# Nanobody substitutions at the interface with a C-deglycosylation enzyme beta subunit

The target was the beta subunit of a bacterial C-deglycosylation enzyme. Its site comprised exposed strands rich in charged residues, a neighbouring helical patch and several loops. The binder was a 113-residue nanobody. All structures and binding outcomes described here came from computation, not from experiment.

Target sequence: MGLALRLNFVDVVCDDSLKNFWANGKKIGYQFDVRLSYYRGHFLSTIDEIGVKVDGVDVPAENISLCLDGKEYGVAELHDLVNVFWPIIEPATIKVFQPGGLSEEEHDVDFTLYFRSPYMALSETEYQSIDSCGSKRLNVQN

Starting nanobody: DVQLVESGGGLVQPGGSLRLSCAASESDLLFRGIAWYRQGPGEQRELVAVIYGFGRTNYADSVKGRFTISRDNAKNMVYLLMSNLRPEDTAVYYCNRRNEEPWGQGTQVTVSS

The two are predicted to dock like this:
């Protein structure tokens, strides 16, 4: 049973996008960029599931934000964001709060994203779930 | 590391009910999708029901209207309430974060007179 459709339009986790970030002179986390694997943009409220795993270890949801157009959104608020649109041509930045960031070596990044498509109705009350997950082994960029 | 443990299976007569439980050892179920799968004798594992990270549910046609998936985020639990059970529902039932390795041991459900 394939409840989610994978369309493979794009490489979800962007090449060369993994880097640490700082606040007040301290390395407080890391980030990477992701694209929607679909042919149209979607509102953030259509997201059904989001998660991050690095080197086989799950990142707690409270430490993940999705960033678009200079604004950061916590995972817990995504389903309420009916008016925040994610354009297909613009990667979102996924920021992870983790004091000390990531070491300056290669890391396995696994990104989980599922959303429903209002353009692919399965019935009057159901929409197609879209698999926009991606995995990539990345070096930390400076 | 998330470990998912299935329980609540058993022997039940046709038309009966069972509630399966999926317990996580940590809080990683929050905003993640959890699915129930089943594998009958000589069959491939099939998706039965999913509850998404924000609570939306979906079901295989064969169980729609008879099975209900639910979650209790405070207890870090996912449940599958199976009603009006049929012999064809006999299988080992697994819960998982959408095909993630490794799979648990599962819980056996047997529907027989």
């Amino acid at each position: 049973m394939g409840l989610a459709l994978r369309l493979n339009f794009v490489d979800v986790v962007c090449d060369d996008s993994l880097k640490n970030f700082w606040a007040n002179g301290k390395k407080i986390g890391y980030q990477f960029d992701v694209r929607l694997s679909y042919y149209r943009g979607h509102f953030l409220s259509t997201i059904d599931e989001i998660g991050v795993k690095v080197d086989g270890v799950d990142v707690p949801a409270e430490n993940i934000s999705l960033c678009l157009d200079g604004k950061e959104y916590g995972v817990a608020e995504l389903h309420d964001l009916v008016n925040v649109f994610w354009p297909i041509i613009e990667p979102a930045t996924i920021k992870v709060f983790q004091p000390g960031g990531l070491s300056e070596e290669e890391h396995d990044v696994d990104f989980t994203l599922y959303f429903r498509s209002p353009y692919m109705a399965l019935s009057e009350t159901e929409y197609q779930s879209i698999d926009s997950c991606g995995s990539k082994r990345l070096n930390v960029q400076n | 590391d998330v470990q998912l443990v299935e329980s609540g299976g058993g022997l039940v007569q046709p038309g009966g009910s069972l509630r399966l439980s999926c317990a996580a050892s940590e809080s990683d179920l929050l905003f993640r999708g959890i699915a129930w799968y089943r594998q009958g004798p000589g069959e491939q594992r099939e998706l039965v029901a999913v509850i998404y990270g924000f609570g939306r549910t979906n079901y295989a046609d064969s169980v729609k209207g008879r099975f209900t998936i639910s979650r209790d985020n405070a207890k870090n639990m996912v449940y599958l309430l199976m009603s009006n059970l049929r012999p064809e529902d006999t299988a080992v039932y697994y819960c998982n974060r959408r095909n993630e390795e490794p799979w648990g041991q599962g819980t056996q459900v047997t529907v027989s007179s």

Numbering is sequential along each chain, with no antibody scheme applied, and residues belong to the nanobody unless assigned to the target.

In the starting model, Arg32 formed salt bridges with target Glu49 and Asp58, Arg56 with target Asp48, Arg97 with target Asp58, and Arg98 with target Glu49. Gly33, Gly53 and Phe54 hydrogen-bonded through their backbones to target Asp48 or Glu49, while Phe31 and Phe54 reached the helical patch. Each mutant was built on the running best, initially this design, and compared with it.

## Mutant 1

Arg32Leu, Tyr52His and Tyr59Met were together predicted to be neutral. Leu32 gave up the CDR1 salt bridges to target Glu49 and Asp58. In CDR2, His52 gained a hydrogen bond to target Glu49 and packing against target Tyr114, which may have offset that loss. Position 59 remained peripheral. The starting design was retained.

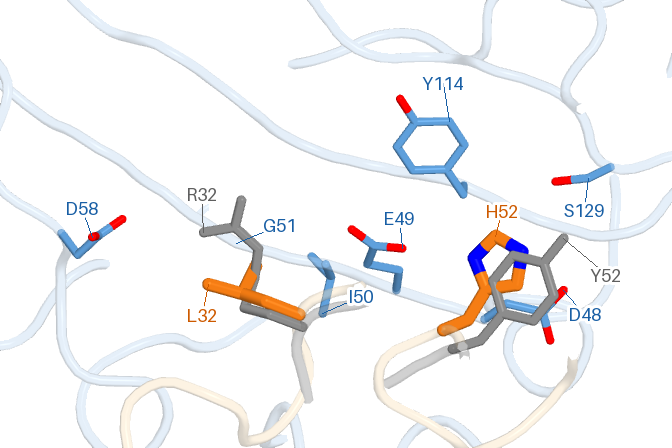
Arg32Leu and Tyr52His near target Asp48, Glu49, Asp58 and Tyr114, with old side chains in gray, new ones in orange and target residues in blue. In every panel, a dashed line is a polar contact in that particular model; the description keeps to bonds found in a majority of the models.

## Mutant 2

The CDR2 pair Phe54Trp and Arg56Tyr was predicted to boost binding. The larger Trp54 added contacts with target Val75 and Leu78, although its backbone bond to target Asp48 disappeared. Tyr56 surrendered the salt bridge to that aspartate but hydrogen-bonded to the backbone of target Tyr127, and it removed a positive charge from beside target Arg116. Broader hydrophobic packing and reduced repulsion were both plausible contributors. This mutant became the running best.

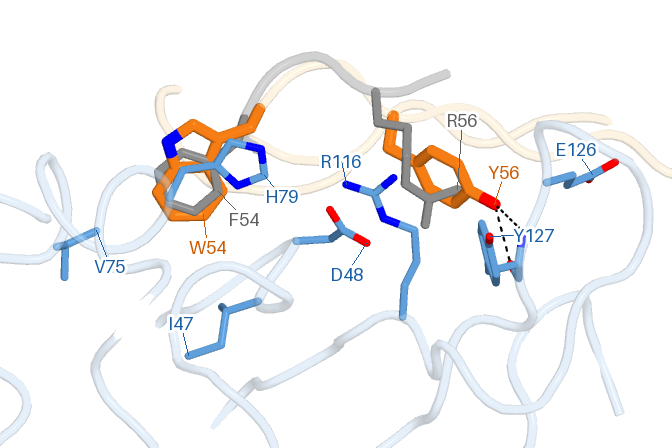
Phe54Trp and Arg56Tyr with target Asp48, Val75, His79, Arg116 and Tyr127.

## Mutant 3

With Phe31Lys and Tyr56Asn, the nanobody was less likely to bind, by the model. Phe31 had rested on target Ala61, Val75 and Ala76, a nonpolar patch poorly suited to a charge, and Lys31 found no stable partner. Asn56 hydrogen-bonded to target Asp48 but lost target Arg116 and Tyr127. The pose shifted, and new backbone bonds apparently did not compensate. Both substitutions were dropped.

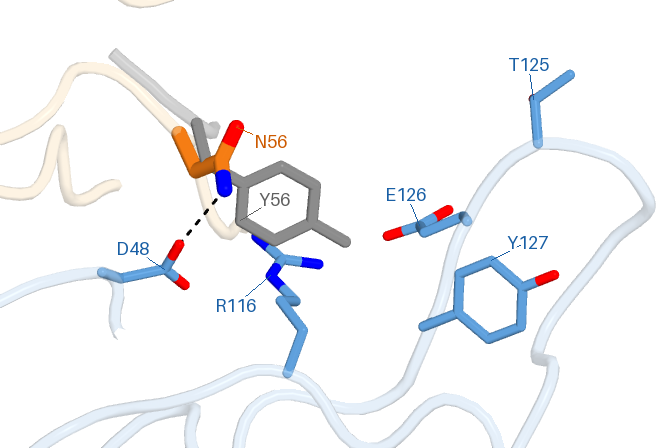
Tyr56Asn beside target Asp48, Arg116 and Tyr127.

## Mutant 4

Val50Thr and Arg97Ile were predicted to diminish binding sharply. No reliable complex was obtained. Val50 had only grazed target Leu3, whereas Arg97 in CDR3 had formed a salt bridge with target Asp58 that isoleucine cannot make. The lost charge was the likelier cause, though it was not tested alone. The running best stood.

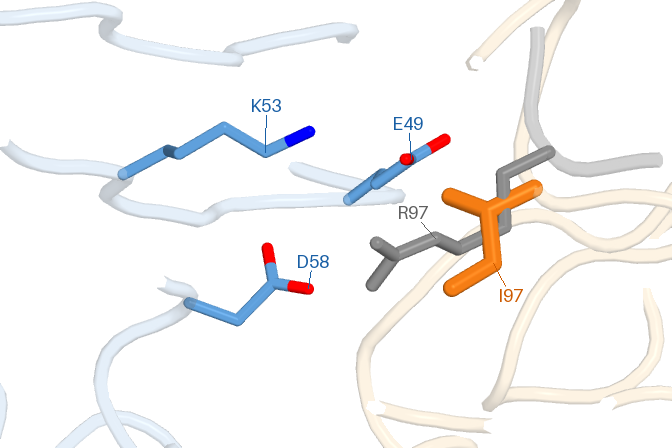
Arg97Ile near target Glu49, Lys53 and Asp58.

## Mutant 5

Combining Gly33Asp with Asn58Tyr was predicted to be strongly deleterious, and the model could not place the nanobody with confidence. The Gly33 backbone had bonded to target Glu49, so aspartate probably brought both crowding and a like charge there. Tyrosine also replaced the compact Asn58, which had touched target Leu3 and hydrogen-bonded to target Glu126. Neither was kept.

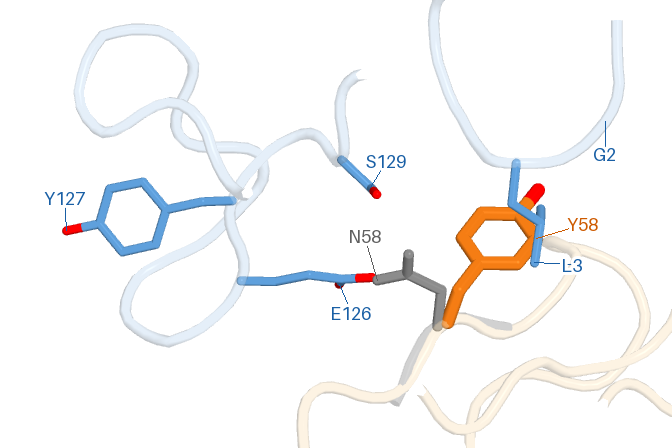
Asn58Tyr, overlaid on the earlier design's pose, with target Leu3, Glu126, Tyr127 and Ser129.

## Mutant 6

Phe31Leu with Tyr52Ile made binding far less likely, by the model. Leu31 preserved most of the phenylalanine's contacts, missing only target Ala76. Ile52 lost the packing on target Tyr114 and the hydrogen bond to target Ser129, while Tyr56 disengaged from target Arg116 and Tyr127. A branched, nonpolar residue at 52 therefore seemed a poor fit to this polar surface. The mutant was discarded.

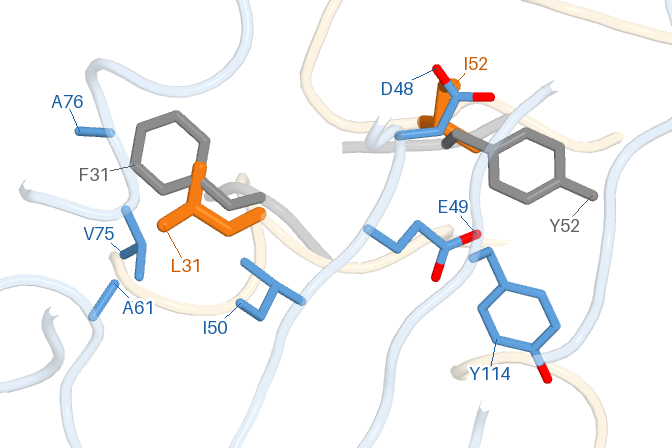
Phe31Leu and Tyr52Ile with target Asp48, Glu49, Ala61, Val75, Ala76 and Tyr114.

## Mutant 7

Gly53His and Arg97Lys left predicted binding essentially unchanged. His53 lost the backbone hydrogen bond to target Asp48 and made little contact of its own. Lys97 kept the salt bridge to target Asp58 and no longer sat close to target Lys53, suggesting that either basic residue could serve here. The running best was not replaced.

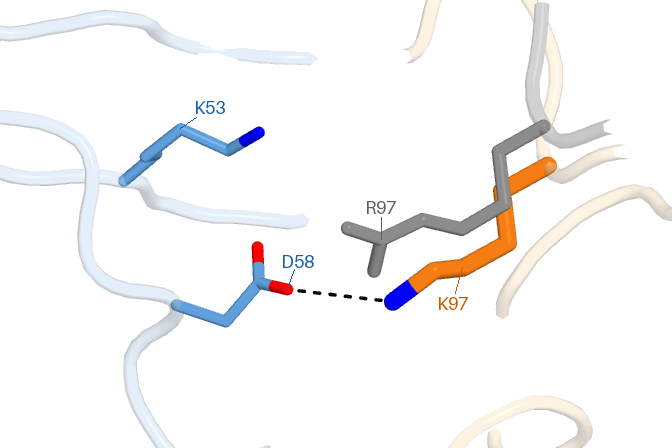
Arg97Lys with target Lys53 and Asp58.

## Mutant 8

A large loss of binding was predicted for Arg32Ser, Tyr59Asn and Arg98Glu. The complex was too uncertain to supply new contacts. Both arginines had paired with target Glu49, and the substitutions removed those bridges while introducing a negative charge nearby. This probably mattered more than the change at the marginal Tyr59. None was carried forward.

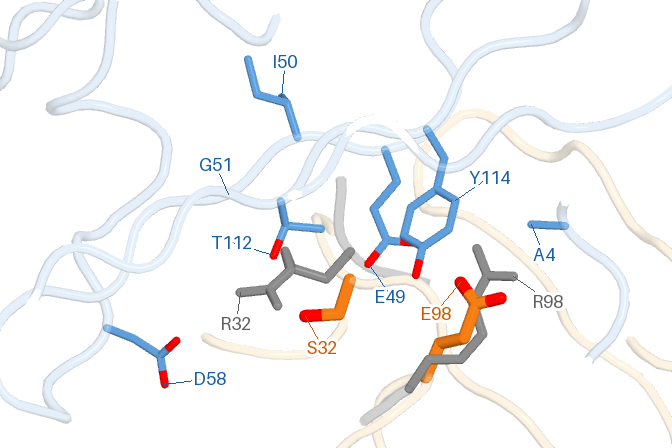
Arg32Ser and Arg98Glu, superposed on the earlier design's pose, near target Glu49, Asp58 and Tyr114.

## Mutant 9

Arg32Glu plus Arg97Gln was predicted to be highly deleterious, with no dependable binding mode. These two arginines had shared target Asp58. Reversing one charge and neutralizing the other presumably turned attraction into repulsion across the acidic strand and loop. Both arginines were retained.

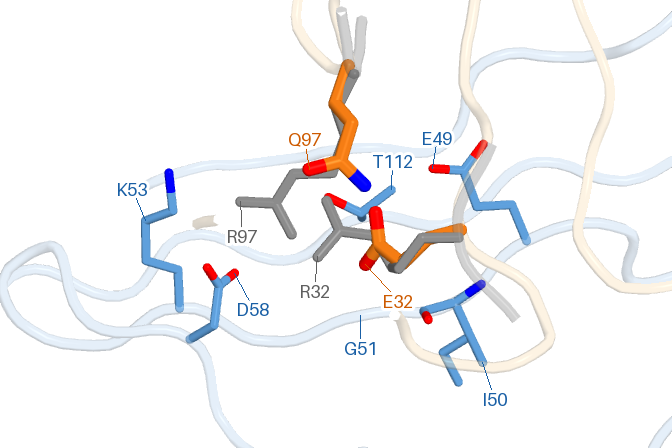
Arg32Glu and Arg97Gln, placed on the earlier design's pose, with target Glu49, Lys53 and Asp58.

## Mutant 10

The predicted effect of Tyr52Arg and Tyr56Ser was neutral. Arg52 exchanged the contacts with target Tyr114 and Ser129 for salt bridges to target Asp48 and Glu49, while Arg32 lost its own bridge to the latter. Ser56 hydrogen-bonded to target Asp48, and positions 58 and 59 gained contacts with target Glu126 and Tyr127. The new polar network appeared to balance the lost aromatic packing. The running best remained in place.

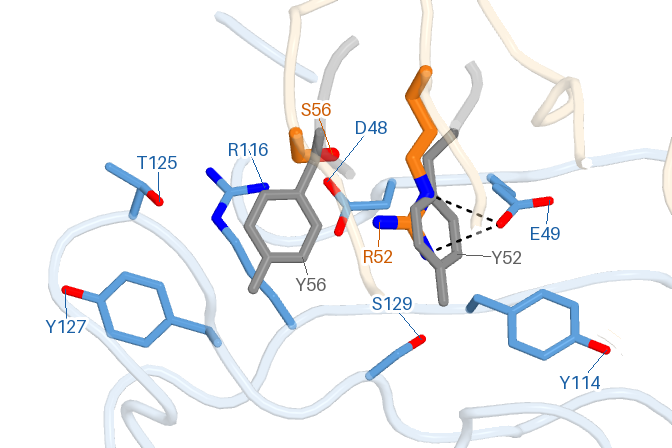
Tyr52Arg and Tyr56Ser among target Asp48, Glu49, Tyr114, Arg116 and Ser129.

## Mutant 11

Phe31Gly and Asn58Glu were predicted to be beneficial. Gly31 kept the backbone bond to target Ile50, and the adjacent Leu30 took over the phenylalanine's packing on target Ala61, Val75 and Ala76. Glycine's flexibility may have allowed this exchange within CDR1. Glu58 still touched target Leu3 but switched its hydrogen bond from target Glu126 to Ser129. Their contributions could not be separated, and both entered the running best.

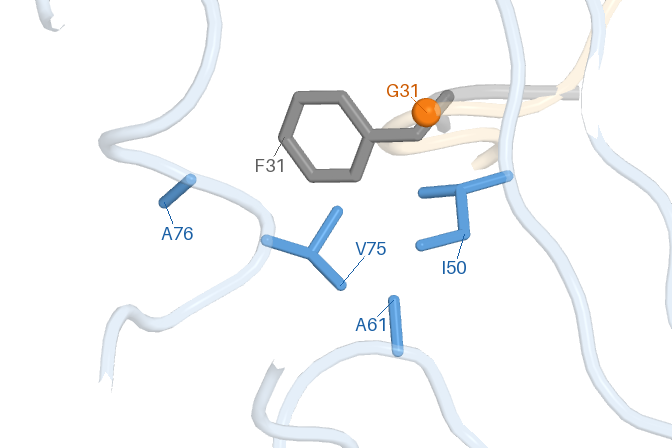
Phe31Gly with target Ile50, Ala61, Val75 and Ala76.

## Mutant 12

Leu30Val, Arg32Met and Arg98Ala were predicted to diminish binding severely. No trustworthy pose emerged. Valine shortened the side chain on the helical patch, and the other substitutions again removed both arginines that paired with target Glu49. The resemblance to mutant 8 suggested that losing those charges was damaging even without adding an acid. All three were rejected.

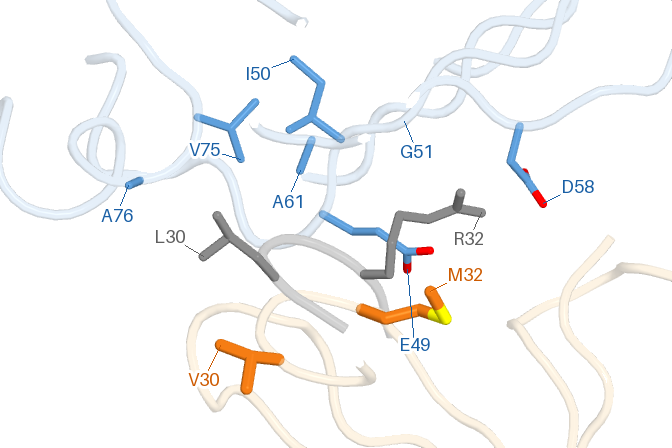
Arg32Met and Leu30Val, overlaid on the earlier design's pose, with target Glu49, Asp58, Ala61 and Val75.

## Mutant 13

The mutant carrying Gly31Phe, Glu58Ala and Arg98Pro was much less likely to bind, by the model. Phe31 returned to target Val75 and Ala76, but Leu30 left that patch and the backbone bond to target Ile50 was lost. Ala58 could not hydrogen-bond to target Ser129. Pro98 lacked the salt bridge to target Glu49 and scarcely reached target Tyr114. With losses in all three CDRs, no single cause could be assigned, and the running best was kept.

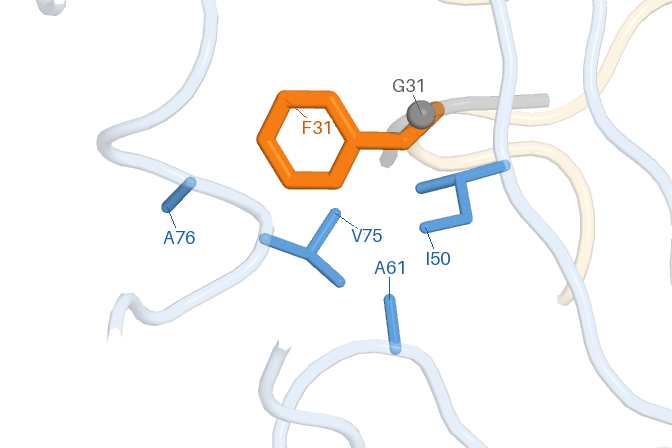
Gly31Phe near target Ile50, Ala61, Val75 and Ala76.

## Mutant 14

For Arg32Leu with Gly33Ser, the prediction was strongly deleterious, and the nanobody's placement was unresolved. Leu32 had been tolerated in mutant 1, so suspicion fell on Ser33, which added a side chain where the backbone approached target Glu49. However, this mutant also lacked His52, which may earlier have compensated for the missing salt bridges. Neither substitution was adopted.

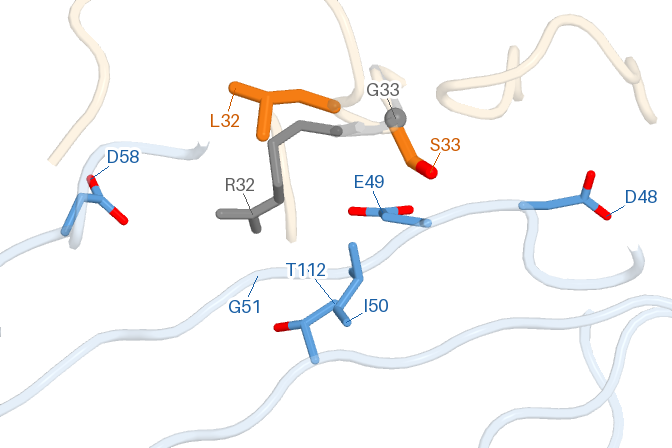
Arg32Leu and Gly33Ser, superposed on the earlier design's pose, with target Asp48, Glu49 and Asp58.

## Mutant 15

Leu30Ser, Trp54Leu and Tyr59Val together were predicted to boost binding. Ser30 replaced hydrophobic packing with a hydrogen bond to the backbone of target Ala61. The smaller Leu54 lost target Ile47 and Val75, kept target Leu78 and His79, and restored the backbone bond to target Asp48. Val59 stayed peripheral.

Elsewhere, Gly53 gained a bond to target Glu49 and Arg32 to target Thr112, while bonds from Gly31 to target Ile50 and Tyr56 to target Tyr127 lapsed. Less bulk may have let CDR2 settle more closely against the strand. This mutant became the running best.

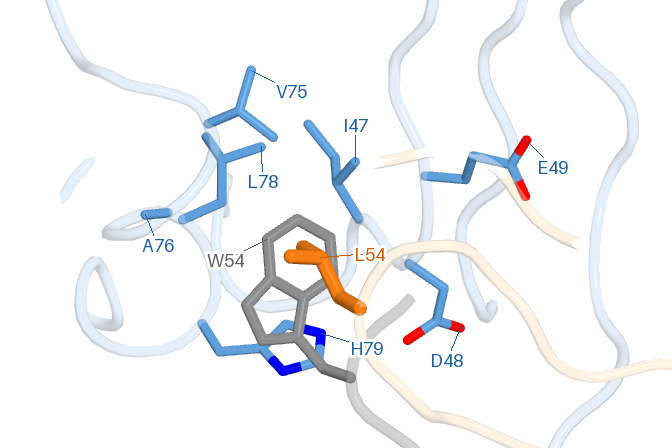
Trp54Leu with target Ile47, Asp48, Val75, Leu78 and His79.

## Mutant 16

Tyr52Phe, Leu54Phe and Tyr56Arg were predicted to diminish binding. Phe52 packed like tyrosine but had no hydroxyl for target Ser129, and Glu58 also lost its bond to that serine. Phe54 gained target Ile47 and Val75 at the expense of target His79. Arg56 recovered the salt bridge to target Asp48, along with potential repulsion from target Arg116. The running best was unchanged.

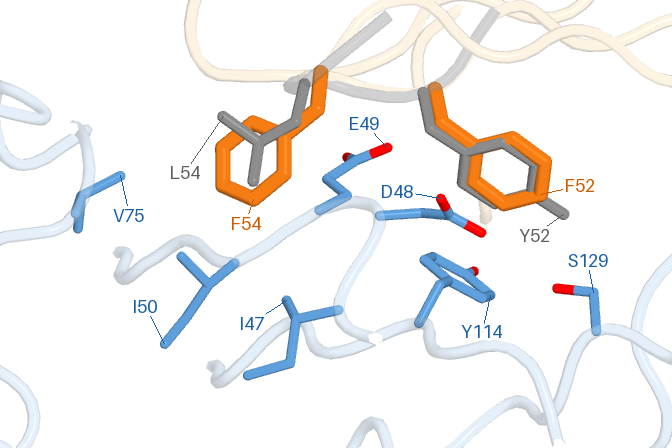
Leu54Phe and Tyr52Phe with target Ile47, Asp48, Val75, Tyr114 and Ser129.

## Mutant 17

Ser30Lys, Leu54Phe and Tyr56Arg also made binding less likely, by the model. Lys30 lost the bond to target Ala61 and settled on no other partner. Phe54 and Arg56 behaved much as in mutant 16, although Arg56 also hydrogen-bonded to target Ser129. Two predicted declines with this shared pair implicated it, possibly through the like charge beside target Arg116, but neither isolated it. The mutant was set aside.

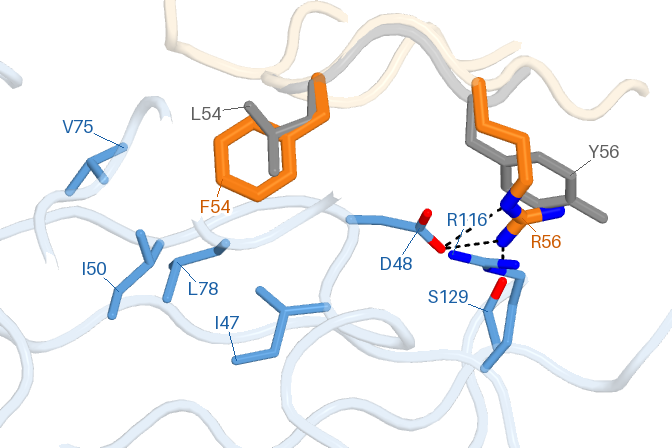
Leu54Phe and Tyr56Arg near target Ile47, Asp48, Leu78, Arg116 and Ser129.

## Mutant 18

Gly53Arg and Arg97Val were predicted to be severely deleterious, leaving no credible pose. Gly53 had made backbone bonds to target Asp48 and Glu49 that a long side chain might disturb, although histidine had been tolerated earlier. Val97 removed the salt bridge to target Asp58, echoing mutants 4 and 9. Neither was retained.

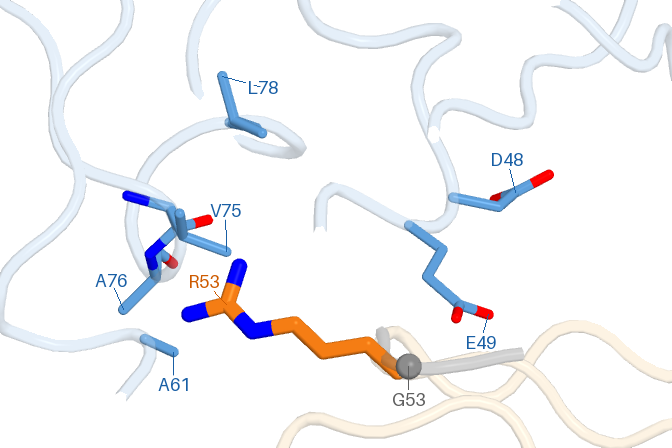
Gly53Arg, placed on the earlier design's pose, with target Asp48, Glu49, Val75 and Leu78.

## Final design

Mutant 15 was the best overall, with a confidently modelled interface and far better predicted binding than the start. It differed from the start by Leu30Ser, Phe31Gly, Phe54Leu, Arg56Tyr, Asn58Glu and Tyr59Val.

Final nanobody: DVQLVESGGGLVQPGGSLRLSCAASESDLSGRGIAWYRQGPGEQRELVAVIYGLGYTEVADSVKGRFTISRDNAKNMVYLLMSNLRPEDTAVYYCNRRNEEPWGQGTQVTVSS

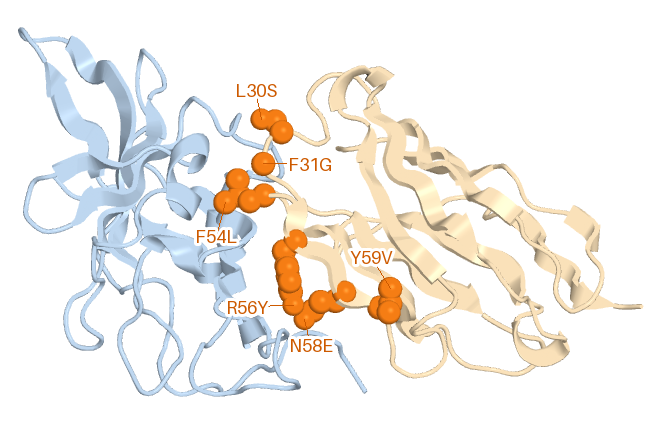
The complete final complex, with the target in pale blue, the nanobody in pale orange and side chains that differ from the start as orange spheres.

## What the predictions favored

The predictions favored positive charge facing target Glu49 and Asp58, supplied by Arg32 and by arginine or lysine at 97. Arg98, which ended up against target Tyr114, was never replaced without a large predicted loss. Gly33, Gly53 and Leu54 held target Asp48 and Glu49 through backbone hydrogen bonds, with the leucine side chain covering target Leu78 and His79.

Position 52 suited side chains capable of polar bonds, such as tyrosine, histidine or arginine. Tyr56 offered uncharged packing on target Arg116, Glu58 reached target Ser129, and the small Ser30 and Gly31 were favored beside target Ala61. Salt bridges from Lys64 to target Glu126 and Glu100 to target Lys53 completed the interface but were not varied.

Most substitutions were assessed only in combination, so individual assignments remained inferences. With that limit, the predictions argued against uncharged residues at 97, acids at 32 or 98, any side chain at 33, purely nonpolar residues at 52, lysine at 30 or 31, and the pairing of Phe54 with Arg56.